# Fitting a minibinder to a hemerythrin-like protein

One tyrosine on the target, a hemerythrin-like domain-containing protein, played a double role in the starting complex. It hydrogen-bonded to the binder's backbone while also giving nonpolar side chains a surface to rest on. The binder, a 91-residue miniprotein, met the target mainly through its first and third helices.

Target sequence: MDALDRLAEPGLDLLGRVDTLLAGGAPEGHRLWPLLRRMQVLPGEAVRGFLDLHPAPLADAGHAVRGLVREYDKVCHLLTDPAAWSGPAASAYDQARSALLRHLDEGPESLVGRLESTAGYADALADWVEGSRLALARALADVLGSAEAVRVRVATAPGAEAGTVGPLAAADVAYRVLSVLGVAYDGAETLLRQWSPSLAETTWRGPAGGPTRYDTVTRVGR

Starting binder sequence: RRFYIRRKGGLLKPIDEAAKEAAYELAGLAEELEEFGFPDEARALAAKARAMLESSDEKDPQEFWKEFEELLKEFIRILRRFKEEPAEEER

Modelled complex:
Amino acid sequence: MDALDRLAEPGLDLLGRVDTLLAGGAPEGHRLWPLLRRMQVLPGEAVRGFLDLHPAPLADAGHAVRGLVREYDKVCHLLTDPAAWSGPAASAYDQARSALLRHLDEGPESLVGRLESTAGYADALADWVEGSRLALARALADVLGSAEAVRVRVATAPGAEAGTVGPLAAADVAYRVLSVLGVAYDGAETLLRQWSPSLAETTWRGPAGGPTRYDTVTRVGR
Amino acid sequence: RRFYIRRKGGLLKPIDEAAKEAAYELAGLAEELEEFGFPDEARALAAKARAMLESSDEKDPQEFWKEFEELLKEFIRILRRFKEEPAEEER
Repeated sequence: MDALDRLAEPGLDLLGRVDTLLAGGAPEGHRLWPLLRRMQVLPGEAVRGFLDLHPAPLADAGHAVRGLVREYDKVCHLLTDPAAWSGPAASAYDQARSALLRHLDEGPESLVGRLESTAGYADALADWVEGSRLALARALADVLGSAEAVRVRVATAPGAEAGTVGPLAAADVAYRVLSVLGVAYDGAETLLRQWSPSLAETTWRGPAGGPTRYDTVTRVGR
Repeated sequence: RRFYIRRKGGLLKPIDEAAKEAAYELAGLAEELEEFGFPDEARALAAKARAMLESSDEKDPQEFWKEFEELLKEFIRILRRFKEEPAEEER
């Protein structure tokens, strides 16, 4: 349980109240509007979604990929020696063996090379998640102790009267939270850009119908 | 459109894509070995790899990695039997 997990219950309670006050829109002209237009999400909903993003599964993915590298090293070892028997089947096996070994382990675009790049990306992503969770926890701790949080709680208490103080305080809290999330997602964009050349060098792309079609399939919702 | 949901999916895409490309290659490798022995196992492995690819957009990425690891272990098993290495089996 990290710092963000410890703050999740009181943080989501406050941000649920913030989301309620902002459901009709933020105050006109508030600096929150550029973030709302960009992110298209209210802060309570955004934090709830981000809480599901944990570094451990990504680190586990990196570990798993390195396990695959070790298993492919075993395959390469098994492919090193030529057939112990003779005849047409042995000659066909030796040809297949040599081709497989080159494909698996020869050069930076080999299967092993690409899997190592993928493991590196998974680790970098896990580090990004951990750092972003810490930054968000700091922002939550700050807003939970703020005067604006008190105003939000008062404005959402049973019997509270409508007014402008609550929505303004909610917008201020939302700005501070969504600003941190915006920075976090900018960092994620940087990671994608940084690692894309290495991952894009996976040139398994063959004739039409090969693995190269997966890039277009993952763009659902366009 | 929900910005962070699209960004979350985009962050995982390179990991998912690498796994899918490696599984596609495993299917092809299994098909190449079909001619040399164990054609039923090689064909079954290739079919499993292709089925995993066809359903990949519907799966949790961690589930996909687990399935791929199991398929790769099956491939190694087939390759060992094809090599007939008793000393490894006796350890």

All structures and effects on binding described here were computed, and none was tested experimentally. Each candidate was made by editing the reference, the best binder up to that point, and was then ranked against it.

## The margins of the interface

The first candidate carried Q62V in helix 3, where the glutamine only grazed target P57. The predicted effect was neutral, so the starting design remained the reference. Valine found no lasting partner, and the binder shifted, gaining contacts with target H103, L111 and T118 while its own Y4 and R7 lost some. Those changes may have offset each other.

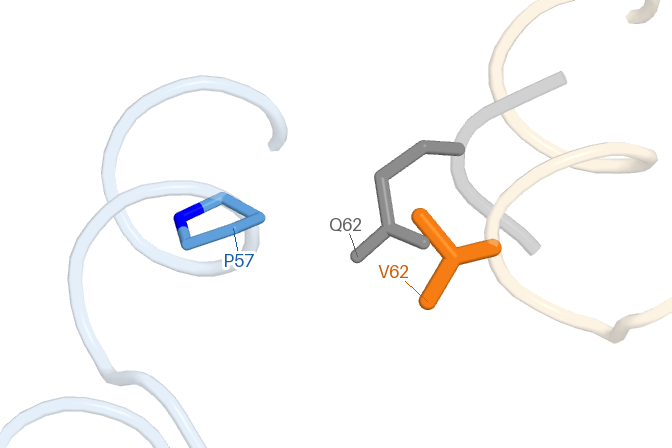
Q62V beside target P57, with the old side chain in gray, the new one in orange and the target in blue. Here and below, any dashes link polar atoms that lie close in one sampled model; the text follows the consensus of the predictions, so the two can differ.

L33E and Q62L came together, replacing a helix 1 leucine with no stable target contact and the same glutamine near target P57. This candidate ranked lower and could not be placed reliably on the target. A charge at position 33 may have disturbed nonpolar packing, though the two edits cannot be separated.

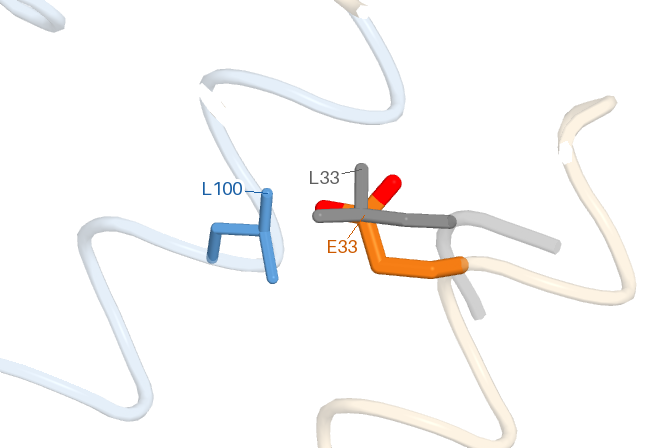
L33E with target L100.

Y24F removed the hydroxyl from a tyrosine that had no regular target partner, while Q62F put a ring in place of the glutamine that skimmed target P57. The pair was computed to be unfavorable. No dependable binding arrangement emerged, leaving no contacts to show which edit was responsible.

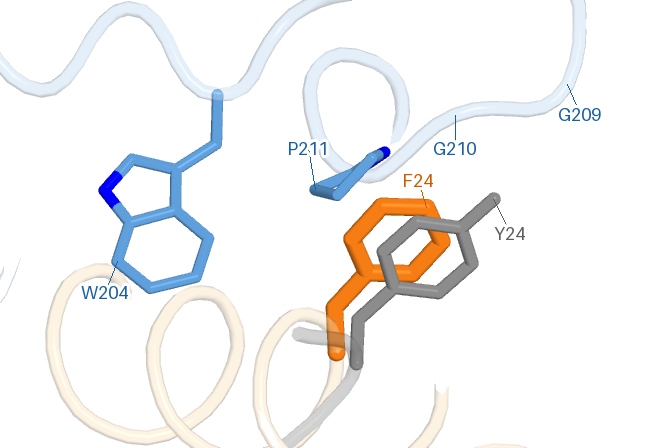
Y24F overlaid on the reference pose, with target W204, G209, G210 and P211.

## Along the face of helix 1

A22L enlarged an alanine that rested against target L115. The predicted effect was negative, and the binder's position became uncertain. Alanine lets helices approach closely, so the space may have been too tight for leucine.

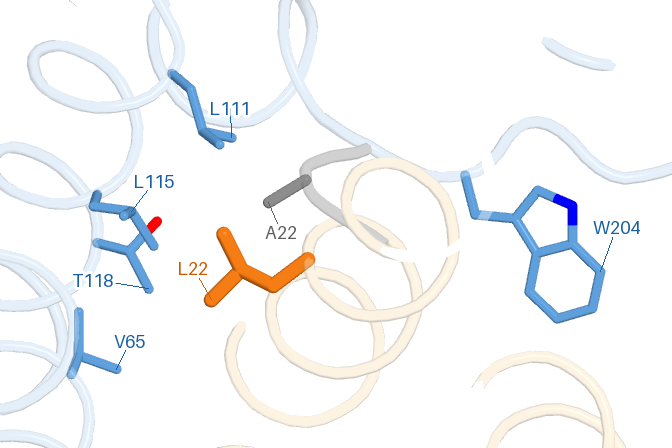
A22L among target V65, L111, L115, T118 and W204.

Binder I15 nestled against target T118, A122 and Y121, the tyrosine with the double role. Changing it to methionine, I15M, gave a candidate that ranked lower and had no well-defined placement. Both side chains are hydrophobic, which suggests that isoleucine's compact, branched shape suited this patch better than a long, flexible one.

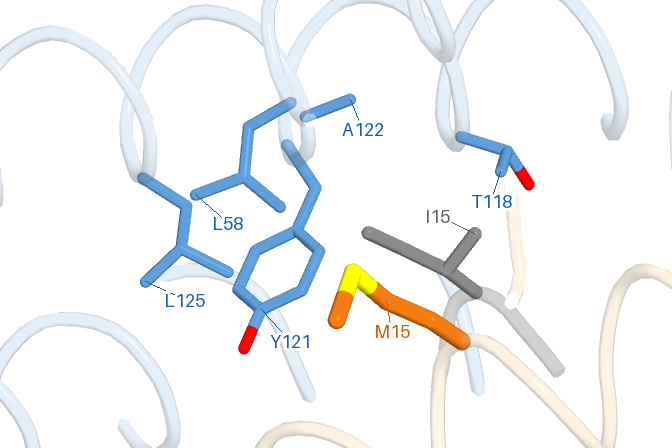
I15M overlaid on the reference pose, with target L58, T118, Y121, A122 and L125.

R1L altered the residue just ahead of helix 1, an arginine with no persistent target contact. The edit was computed to be unfavorable. The complex could no longer be modeled with confidence, a result the original contacts did not explain.

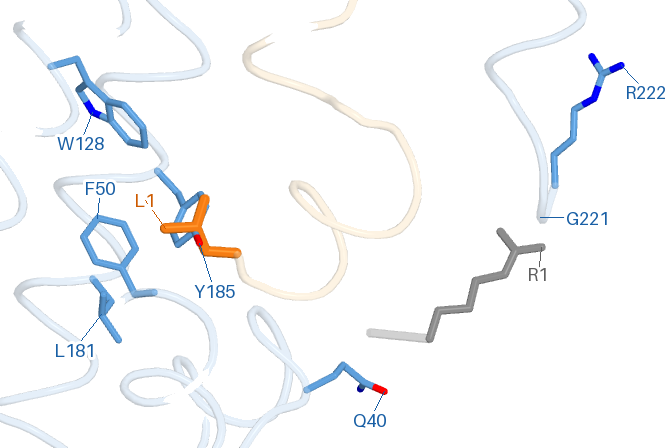
R1L overlaid on the reference pose, with target residues including Q40, F50, W128 and Y185.

G10R gave a long, positively charged side chain to a position where glycine had just brushed target L192. The predicted effect was strongly positive, and this candidate became the reference. Arginine made only glancing contact with target E189 and L192, too little to account for so large a change. Replacing glycine may have steadied the helix, and attraction to the target glutamate may also have helped.

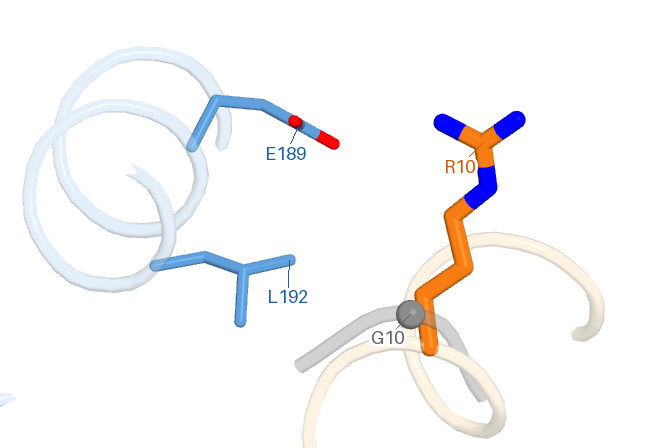
G10R near target E189 and L192.

On that new background, A18F and Y24L replaced an alanine touching target T118 and a tyrosine that now lay against target W204. The combination ranked lower. Phenylalanine spread across target R114, L115 and T118, while the leucine had no steady partner. Crowding at position 18 or the missing ring at 24 could each have been the cost.

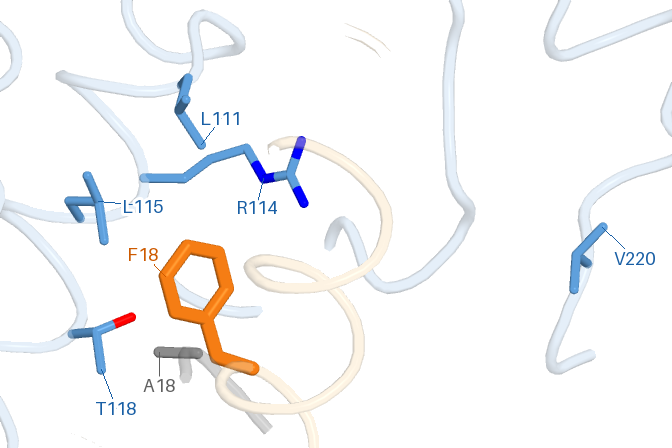
A18F with target L111, R114, L115, T118 and V220.

P14K exchanged a helix 1 proline seated against target Y121 and L199 for lysine. The candidate ranked far lower, with no convincing fit to the target. A flexible, charged side chain was probably a poor substitute for a compact ring on this largely nonpolar surface.

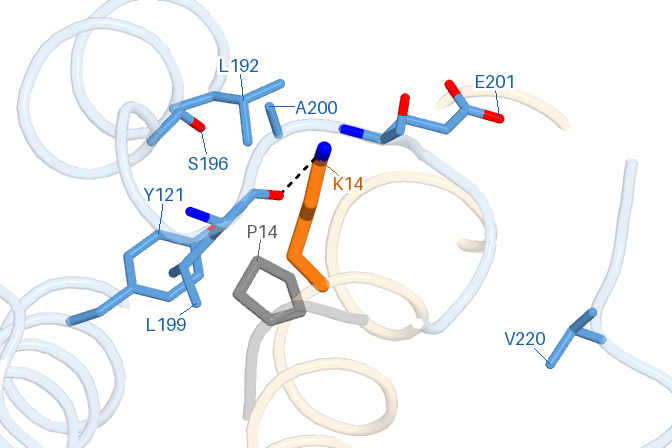
P14K with target residues including Y121, L192, S196 and L199.

R7L was paired with E17D. The arginine had leaned on target Y185 and formed a salt bridge with target E189, whereas the glutamate scarcely reached target V217. Together the edits were computed to be favorable, and both were carried forward. Binder L7 settled against target Y185 and A188, and binder D17 met target T203 and W204. That tryptophan also gained contacts from the binder's K20 and L53. The added packing may have outweighed the lost salt bridge, but neither edit can be credited alone.

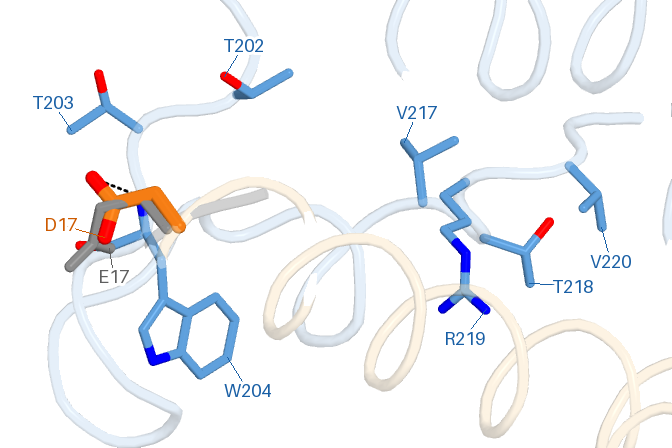
E17D with target residues including T202, T203, W204 and V217.

L7K restored a positive charge where leucine touched target Y185 and A188, and F82Y added a hydroxyl to a helix 3 ring lying against target W85 and Y93. Their predicted effect was negative. Tyrosine kept the same partners, while lysine retained target Y185 but lost A188. This fit a preference for a nonpolar residue at position 7, although the hydroxyl may have contributed.

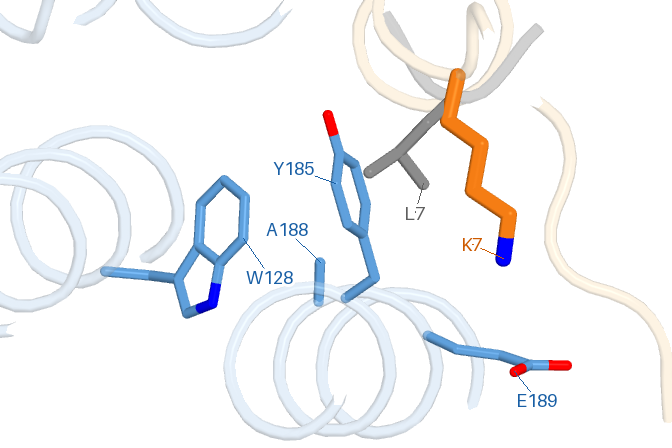
L7K beside target W128, Y185, A188 and E189.

A18Q returned to the alanine on target T118, this time with a polar side chain. The candidate ranked higher and became the reference. Glutamine kept the threonine contact, reached target L199 and hydrogen-bonded to its backbone. Elsewhere, binder L7 gained target F50 and binder Y24 gained target T218, while binder D17 and A22 lost contacts. The new hydrogen bond plausibly helped, since neither an alanine nor a phenylalanine side chain can make one.

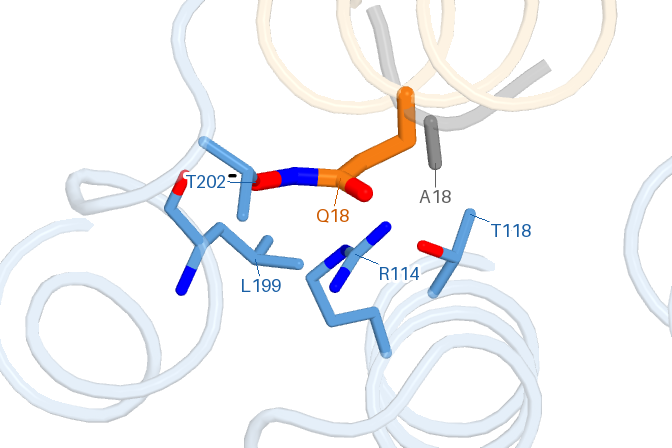
A18Q with target R114, T118, L199 and T202.

## Nonpolar contacts on helices 3 and 1

W65F trimmed a helix 3 tryptophan that covered target A64, V65 and L68, and P86F replaced a loop proline next to target W85. The ranking was essentially unchanged, and neither edit was kept. Both phenylalanines preserved the old contacts, with position 65 adding target A61 and position 86 adding target A89. Losses may have balanced these gains, as binder Y24 left target T218 and binder E69 left target L68.

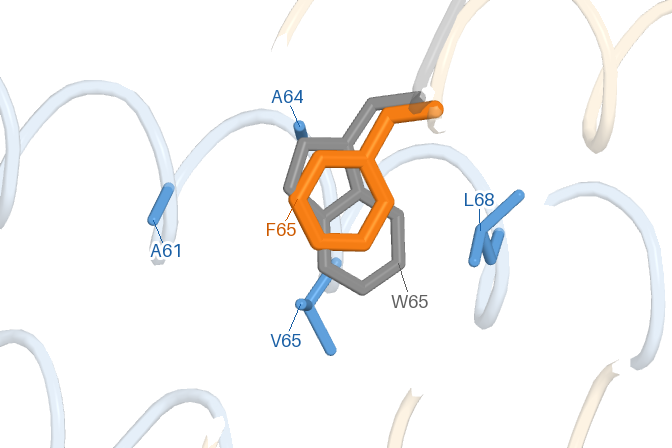
W65F against target A61, A64, V65 and L68.

P14I put a branched hydrophobic residue in place of the proline on target Y121 and L199. It was computed to be strongly unfavorable. Isoleucine touched the same residues, but contacts rearranged around binder Y4 and L7, binder Q18 lost its hydrogen bond, and binder Y24 parted from target T218. Taken with the lysine result, this suggests that proline supplied a local helix shape that positioned other side chains.

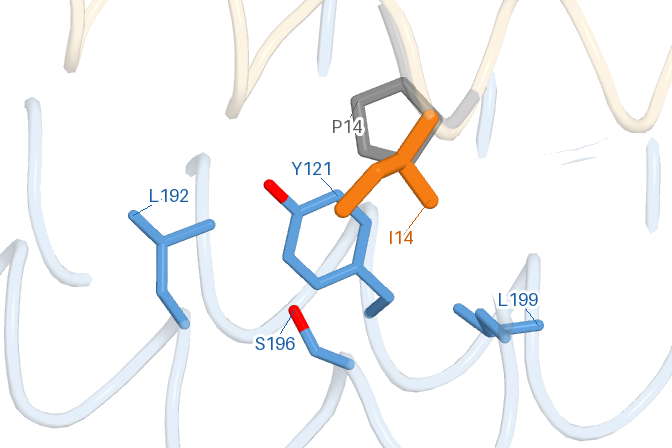
P14I with target Y121, L192, S196 and L199.

In helix 3, L72V shortened a leucine lying against target E71 and Y72. The predicted effect was negligible, so the reference stood. Valine reached the same partners, which may explain the tolerance, although binder Y24 again lost touch with target T218.

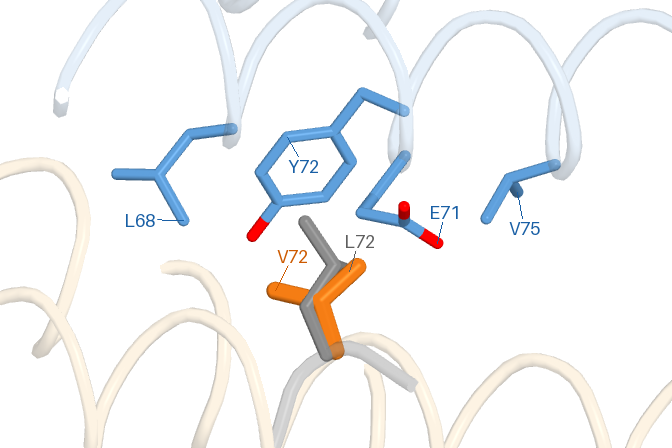
L72V among target L68, E71, Y72 and V75.

## The early turns of helix 1

K8I replaced a lysine that ran alongside target L53. This candidate ranked lower. Isoleucine held that contact, but binder Y4 traded target Y185 for G49, and binder L7 slipped off target F50. A side chain branched close to the backbone may have nudged these turns out of position.

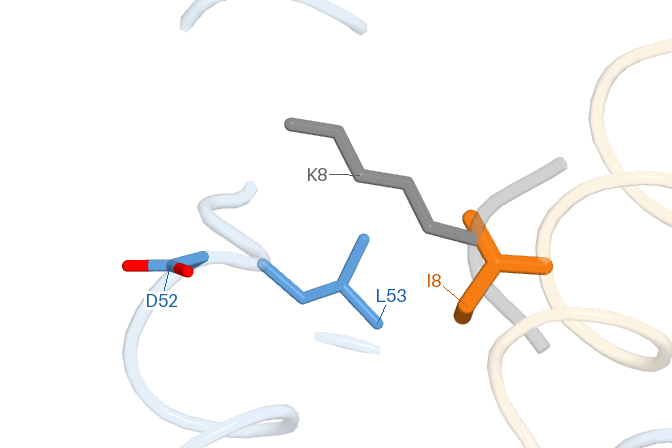
K8I beside target D52 and L53.

L11M was combined with E32I. The leucine sat among target L125, W128, A188 and L192, with its backbone hydrogen-bonded to target Y121, while the glutamate farther along the helix had no consistent target contact. The predicted effect was negative. Methionine kept the old contacts and added target L191, and isoleucine reached target Y214, but binder L7 lost target F50. Methionine's flexibility or the removal of the glutamate's charge may have been costly, though neither edit was tried alone.

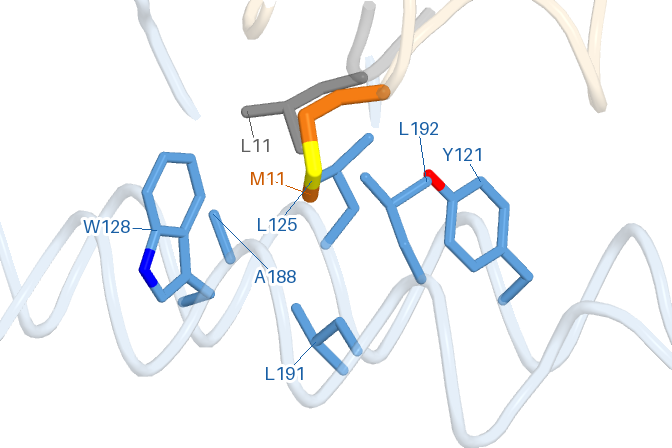
L11M among target Y121, L125, W128, A188, L191 and L192.

## The interface as a whole

The best design was the reference established by A18Q. It carried R7L, G10R, E17D and A18Q, ranked far higher than the start, and had a confidently modeled interface.

Final binder sequence: RRFYIRLKGRLLKPIDDQAKEAAYELAGLAEELEEFGFPDEARALAAKARAMLESSDEKDPQEFWKEFEELLKEFIRILRRFKEEPAEEER

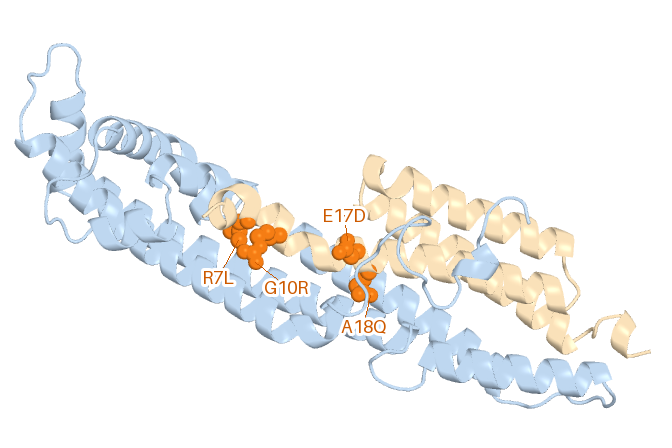
The final complex, with the target in pale blue, the binder in pale orange and side chains that differ from the start as orange spheres.

The predictions favored a closely fitted nonpolar face on binder helix 1: leucine at 11 in the pocket around target W128, with proline at 14 and isoleucine at 15 against target Y121. Around that core, they favored glutamine at 18, which reached the backbone of target L199, and arginine at 10, which formed a salt bridge with target E189 in the final model. Leucine at 7 and aspartate at 17 were favorable as a pair.

Helix 3 supplied another hydrophobic strip, running from an aromatic residue at 65 near target L68 to phenylalanine at 82 against target W85 and Y93. Somewhat smaller nonpolar residues appeared to be tolerated at 65 and 72, while much of the strip was never varied.

The clearest thing to avoid was replacing the binder's P14. The predictions also went against methionine at 15, isoleucine at 8, and leucine at 1 or 22. On this target, they favored side chains of suitable shape and well-placed polar groups over simply adding bulk or hydrophobic contact.